The surface this antibody Fv covers on its target, an AhpD family alkylhydroperoxidase from Micrococcales, is mostly helical, mixing nonpolar and charged side chains beside a stretch of loop. All structures and outcomes here are computed, not measured, and real binding may differ.

Target sequence: MGADLLAIVDIRASQINRCAWCLDMHTADARKAGVEQRKIDLIAAWHEAPALFTEREPAALALTEQVTLLHHEGVTDDVWARVSAVYDEKETVHLLMAIAVINVWNRMNVTARTDLPPEPATAG

Starting design: VH: QVQLVESGGGSVQPGRSLRLSCEASGFTFSENAMHWVRQPPGKGLEWVSSISPLGLETAYADSVKGRFTISRDNARNSLYLQMNSLRLEDTAFYYCAKMDLQFFPLVPAEDYWGQGTLVTVSS VL: QSVLTQPPSASGTPGQRVTISCSGSSSNIIYFGVYWYQQLPGTAPKLLIYRNDKRPSGVPDRFSGSRSGTSASLAISGLRSEDEADYYCAAGEDPHSYAAVFGTGTKVTVL

Modelled complex:
Amino acid sequence: MGADLLAIVDIRASQINRCAWCLDMHTADARKAGVEQRKIDLIAAWHEAPALFTEREPAALALTEQVTLLHHEGVTDDVWARVSAVYDEKETVHLLMAIAVINVWNRMNVTARTDLPPEPATAG
Amino acid sequence: QVQLVESGGGSVQPGRSLRLSCEASGFTFSENAMHWVRQPPGKGLEWVSSISPLGLETAYADSVKGRFTISRDNARNSLYLQMNSLRLEDTAFYYCAKMDLQFFPLVPAEDYWGQGTLVTVSS
Amino acid sequence: QSVLTQPPSASGTPGQRVTISCSGSSSNIIYFGVYWYQQLPGTAPKLLIYRNDKRPSGVPDRFSGSRSGTSASLAISGLRSEDEADYYCAAGEDPHSYAAVFGTGTKVTVL
Repeated sequence: MGADLLAIVDIRASQINRCAWCLDMHTADARKAGVEQRKIDLIAAWHEAPALFTEREPAALALTEQVTLLHHEGVTDDVWARVSAVYDEKETVHLLMAIAVINVWNRMNVTARTDLPPEPATAG
Repeated sequence: QVQLVESGGGSVQPGRSLRLSCEASGFTFSENAMHWVRQPPGKGLEWVSSISPLGLETAYADSVKGRFTISRDNARNSLYLQMNSLRLEDTAFYYCAKMDLQFFPLVPAEDYWGQGTLVTVSS
Repeated sequence: QSVLTQPPSASGTPGQRVTISCSGSSSNIIYFGVYWYQQLPGTAPKLLIYRNDKRPSGVPDRFSGSRSGTSASLAISGLRSEDEADYYCAAGEDPHSYAAVFGTGTKVTVL
């Protein structure tokens, strides 16, 4: 799983769970992986901005939302079909595990009220 | 009482293979990521490979990628390192370790390390 | 791959305070913190400090750690002859893969 896709998954789960520490880290990871800033800014609204995302990213984002918000409808058949169309079985297991892992970090840092680190230097 | 016991080290010629094993006891093996760390004699520590608690994610140092395979058997509390295409620079003590380097902020870190097993690659 | 750089050696006399630096380009020092290991001759490494400044149970309080930005420091106060060892900083690099990095190592000599 590429670092850019992983950062996008991490950001979306962290937005839903409102984890500031996780968002600070994973937006930095996304920039490091070469994800353009406008794309990062619009991850929360990916449904409305399909032209900014590749073919595989919307499937991962849809799965991320449903796995994070399991109490709603779980993972619906249409989202599962979308994932299955662009990811093979091994890739799907890795994607599910990545979503589970970021959700663990979200829960732990939000519960612990983890402080943001000092702002990194933004050399011009 | 926590124990990590490595085995399978030895002397081999370049290009050959070895398989290291590590037997764990005294902690819940299946709940912990596991690591291989090596140390050439007289030199520093080098992280080699890691495996997630369920075995679904693995990572390798660039120097061993494609040649080494980490695996685990949670039913037997065992960790393995399959080392293929061995090179002179792979000569080192190999440690089996449980390291909490990326652990949760509220839980104290606890590390467990084996005593190491020597792998010597020489012509 | 990330690199954590340490001075190759440090020394002091019994009772002195010795500090060891650790610096690198790893962004994970900021988020996961820095860990310190002591390795006595002929033994496996032992965790001294986790997440910048915390001590595991059984580690004396004369060992302390700190971090500022992407730099970290281990301090040994009240230096003793048994502190003569190699010291390594370490950091996690990724929460998903469990990848890690060790520092280059510092040999501490008690004069």

Numbering runs sequentially along each chain. Binder residues carry VH or VL, and all others are the target's.

What happens with glutamate in place of VH Phe104 and aspartate in place of both VH Leu106 and VL His96? The phenylalanine touches Val104 and Met108, the leucine Ala112, and the histidine Leu6, Ala98 and Val101 while hydrogen-bonding to Asp10.

Result: The mutant comes out behind in the prediction, with no reliable placement on the target. Acids probably suit neither the nonpolar patches nor Asp10.

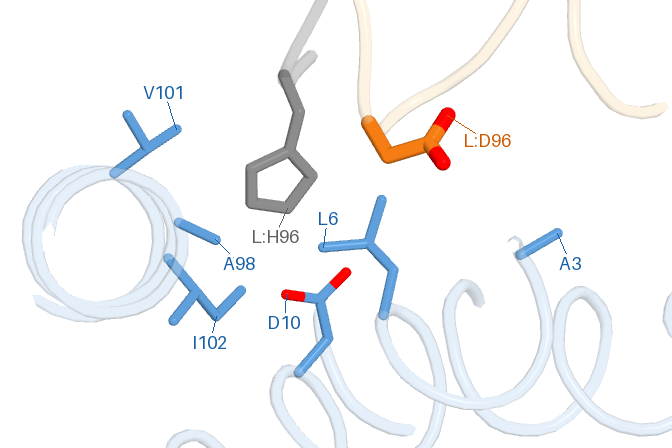
Aspartate in place of VL His96, overlaid on the earlier pose near Leu6 and Asp10, with the old side chain gray, the new orange and target residues blue. In every panel, a dashed line is a polar contact in that particular model; the text goes by what most predictions agree on, which may be fewer bonds.

How about asparagine in place of VH Glu57, which hydrogen-bonds to His94, and tryptophan in place of VL Tyr31, which lies against Trp21, Met25 and Pro117 and hydrogen-bonds to Asp24?

Result: The pair is predicted to weaken binding. The complex is uncertain, though losing the tyrosine hydroxyl may contribute.

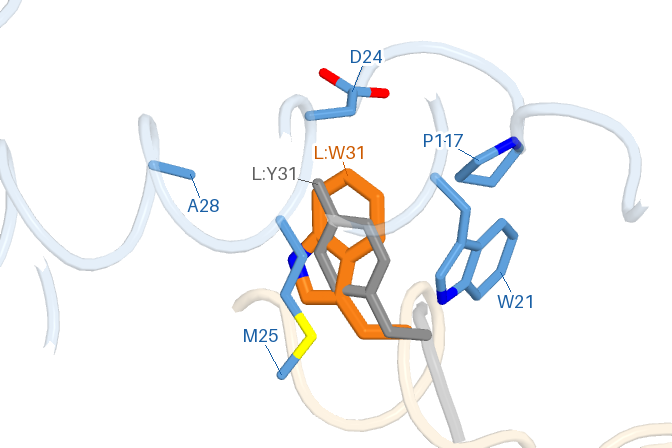
Tryptophan in place of VL Tyr31, near Trp21, Asp24 and Met25.

What of serine in place of that same VL Tyr31, glutamine in place of VH Pro105, which touches Ala112, and valine in place of VL Asp94, which has no regular partner?

Result: This mutant also falls behind, and its contacts cannot be modelled dependably. Removing the aromatic ring is one plausible cause.

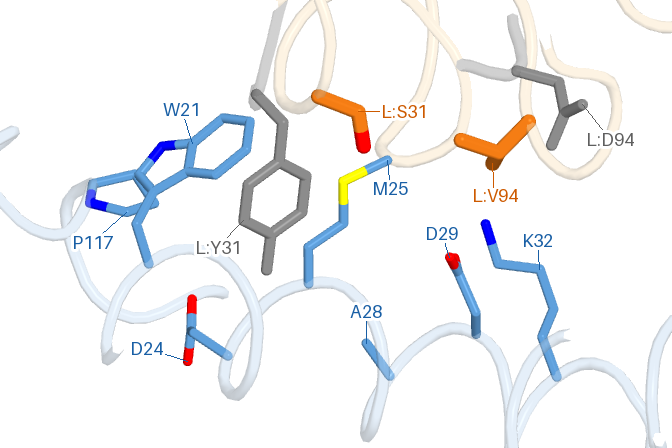
Serine in place of VL Tyr31 and valine in place of VL Asp94, overlaid on the earlier pose near Asp24 and Lys32.

Does it help to put alanine in place of VH Leu56, tyrosine in place of the unengaged VL Asp94 and isoleucine in place of VL Pro95? The leucine meets Val93 and Met97, with a backbone hydrogen bond to His94. The proline meets Met25 and Trp105.

Result: Predicted binding weakens, so the start remains the working design. Without a trustworthy pose, contacts cannot explain why.

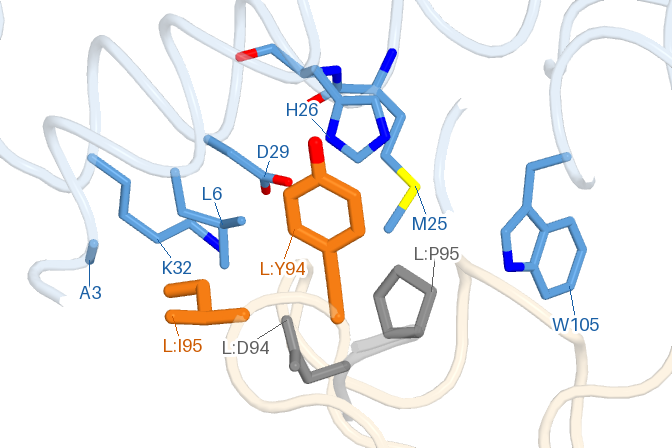
Tyrosine in place of VL Asp94 and isoleucine in place of VL Pro95, overlaid on the earlier pose near Met25 and Trp105.

What follows from phenylalanine in place of VH Leu54, which grazes Met97, and proline in place of VH Phe104, which rests on Val104 and Met108?

Result: The mutant comes out ahead in the prediction and becomes the working design. VH Phe54 settles against Met97, VH Pro104 meets Trp105 and Met108, and VH Pro105 gains Asn109. The larger ring may cover the methionine better and proline may shape the loop, but their effects are not separated.

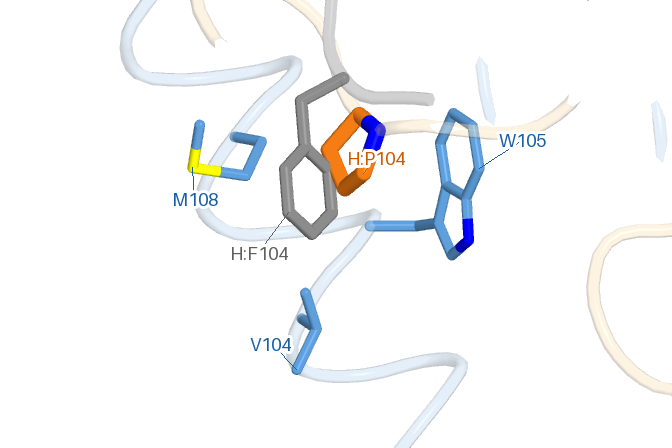
Proline in place of VH Phe104, near Val104, Trp105 and Met108.

What does isoleucine in place of VL Pro95 do alone, now that the proline touches just Trp105?

Result: The edit is predicted to strengthen binding and is kept. Isoleucine reaches His26, Val101 and Ile102 as well as Trp105, apparently filling a largely nonpolar recess. VL Tyr31 gains a hydrogen bond to the Asp24 backbone, while VH Glu57 loses its bond to His94. An edit from a losing combination can thus help in another setting.

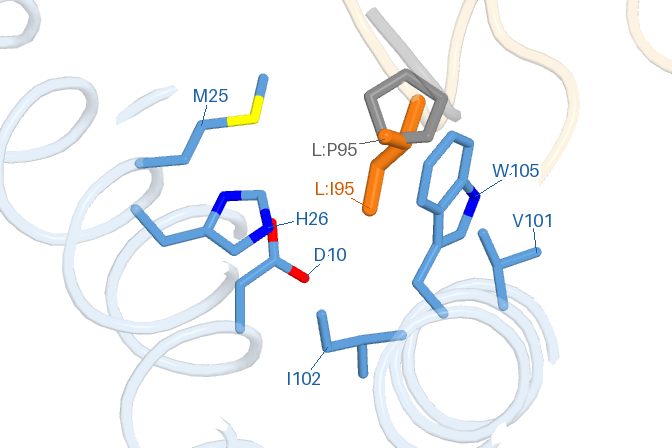
Isoleucine in place of VL Pro95, among His26, Val101, Ile102 and Trp105.

How does serine in place of this VL Ile95 fare alongside phenylalanine in place of VH Gln102, which touches Trp105, and glycine in place of VL Ile30, which touches Pro117 and Pro120?

Result: The prediction puts it behind the working design. Serine keeps only Trp105, adding a backbone hydrogen bond, and glycine merely brushes Pro117. VH Phe102 stays on Trp105, and other VH contacts rearrange. Shrinking both isoleucines probably sacrifices useful packing.

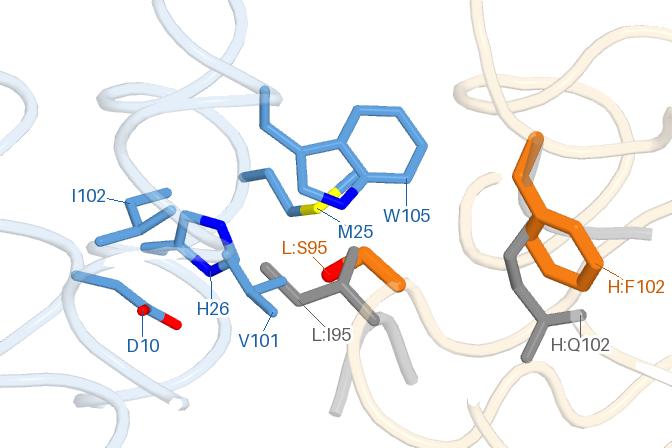
Serine in place of VL Ile95 and phenylalanine in place of VH Gln102, near His26 and Trp105.

What if phenylalanine in place of VH Gln102, on Trp105, comes with asparagine in place of VL Ile95, in the recess, and arginine in place of VL His96, the partner of Asp10?

Result: Binding is predicted to weaken greatly. Arginine forms a salt bridge with Asp10, but asparagine finds no lasting contact and the binder shifts, with VH Phe54 leaving Met97 and VH Leu56 leaving Val93 and His94. The charge pair seemingly cannot repay those losses.

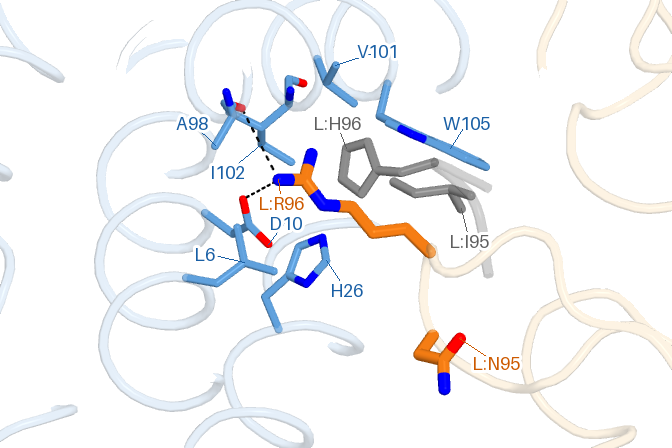
Arginine in place of VL His96 and asparagine in place of VL Ile95, near Asp10 and Trp105, with the old binder overlaid on the new pose.

And lysine in place of VL His96, beside Leu6 and Asp10, with valine in place of VH Leu56, which spans Val93, His94 and Met97?

Result: This mutant lands far behind in the prediction. Lysine makes a salt bridge with Asp10 but misses Leu6, valine misses Val93, and VL Ile95 loses His26 and Ile102. Close fit may again matter more than charge.

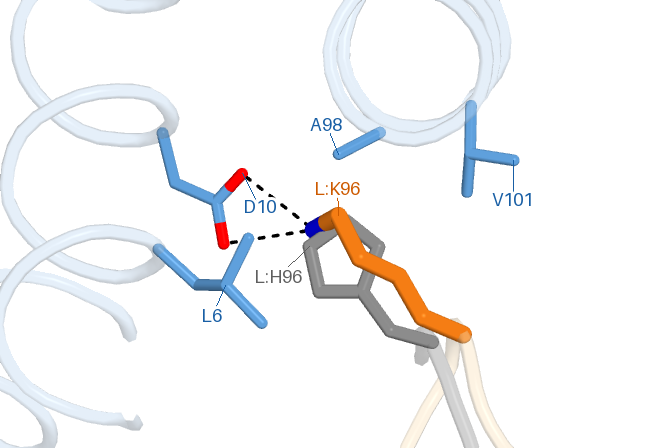
Lysine in place of VL His96, near Leu6, Asp10, Ala98 and Val101.

What comes of isoleucine in place of VH Gln102, threonine in place of VH Phe103 and phenylalanine in place of VH Leu106? The old residues respectively touch Trp105, graze it and touch Ala112.

Result: Predicted binding strengthens, and all three edits join the working design. VH Phe106 covers Met108, Thr111 and Ala112, while the other two keep their predecessors' contacts. The ring's wider coverage is a plausible explanation, though no mutant isolates it.

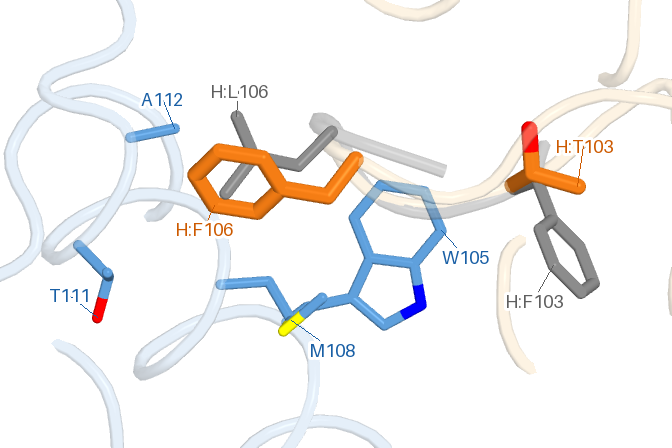
Phenylalanine in place of VH Leu106 and threonine in place of VH Phe103, near Trp105, Met108, Thr111 and Ala112.

Where do leucine in place of VH Pro105, valine in place of VL Tyr31 and asparagine in place of VL Phe32 lead? The proline contacts Met108, Asn109 and Ala112. Both aromatics contact Trp21 and Met25, with tyrosine also on Asp24 and Pro117 and phenylalanine on Trp105.

Result: They leave the mutant far behind, without a credible modelled complex. Stripping both rings from Trp21 and Met25 may be much of the cost.

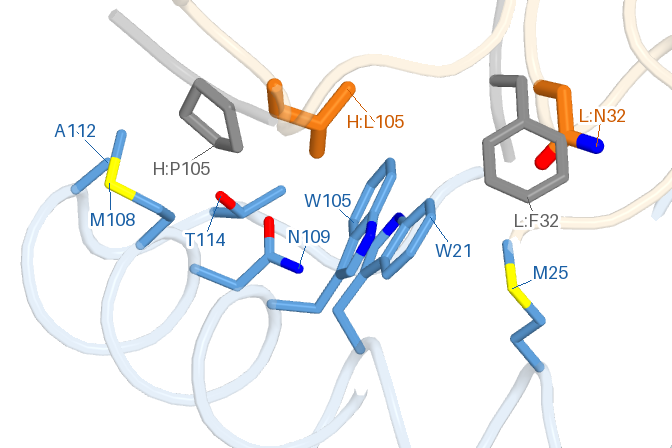
Leucine in place of VH Pro105 and asparagine in place of VL Phe32, near Trp21, Trp105 and Met108.

What about only asparagine in place of VL Tyr31, the neighbour of Trp21, Asp24, Met25 and Pro117?

Result: The edit is predicted to weaken binding. Only the Met25 contact survives, suggesting that a short polar side chain lacks tyrosine's breadth and its reach to Asp24.

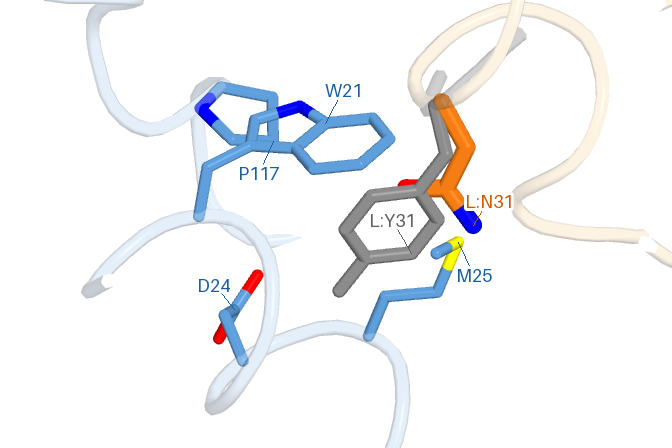
Asparagine in place of VL Tyr31, near Trp21, Asp24, Met25 and Pro117.

How does the design respond to leucine in place of both VH Ile102 and VL Phe32, plus serine in place of VH Val107? The first two touch Trp105, the phenylalanine also meets Trp21 and Met25, and the valine skims Met108.

Result: It drops far behind in the prediction and cannot be placed reliably. Shape may matter as well as nonpolar character, but no single edit can be blamed.

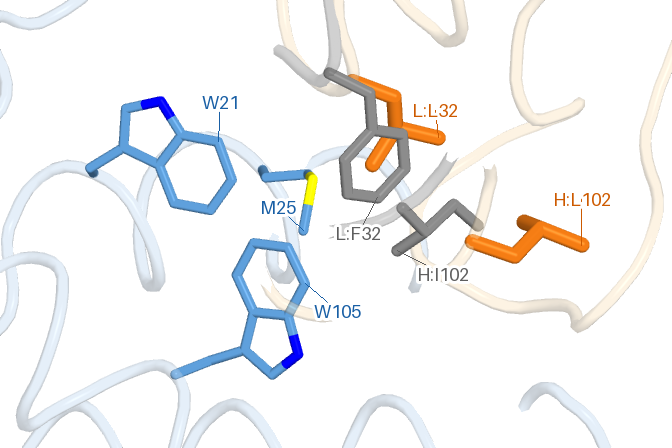
Leucine in place of VL Phe32 and VH Ile102, overlaid on the earlier pose near Trp21, Met25 and Trp105.

What is the effect of phenylalanine in place of VH Leu56, glutamate in place of VH Pro108 and asparagine in place of VL Asp94? Only the leucine has regular partners: Val93, His94 and Met97.

Result: The mutant comes out ahead in the prediction, and its edits are kept. Phenylalanine meets the same residues and the others remain unengaged, so the contacts do not explain the gain.

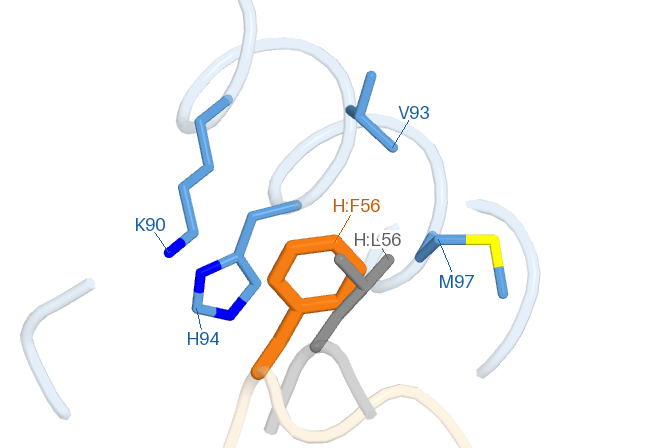
Phenylalanine in place of VH Leu56, near Val93, His94 and Met97.

This working design is the best overall, far ahead of the start in the prediction. It carries VH Phe54, VH Phe56, VH Ile102, VH Thr103, VH Pro104, VH Phe106, VH Glu108, VL Asn94 and VL Ile95.

Final design: VH: QVQLVESGGGSVQPGRSLRLSCEASGFTFSENAMHWVRQPPGKGLEWVSSISPFGFETAYADSVKGRFTISRDNARNSLYLQMNSLRLEDTAFYYCAKMDLITPPFVEAEDYWGQGTLVTVSS VL: QSVLTQPPSASGTPGQRVTISCSGSSSNIIYFGVYWYQQLPGTAPKLLIYRNDKRPSGVPDRFSGSRSGTSASLAISGLRSEDEADYYCAAGENIHSYAAVFGTGTKVTVL

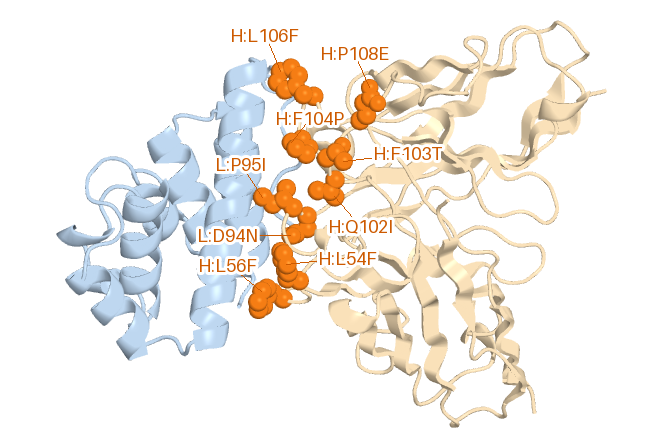
The final complex, with the target pale blue, the binder pale orange and side chains changed from the start as orange spheres.

What, then, does this target want? The predictions favor broad nonpolar coverage: phenylalanines at VH 54 and 56 around Met97, and VH Ile102, VH Pro104, VH Pro105 and VH Phe106 along the helix from Trp105 to Ala112, although the edits there were tested only in groups. Single edits support branched, nonpolar isoleucine at VL 95 and tyrosine at VL 31, which both covers Trp21 and hydrogen-bonds to Asp24.

Less directly, the predictions favor keeping VL Phe32 on Trp21, Met25 and Trp105, and VL His96 beside Asp10. They disfavor removing the aromatic rings at VL 31 and 32, setting acids or small polar residues against the nonpolar patches, and trading close packing for a salt bridge.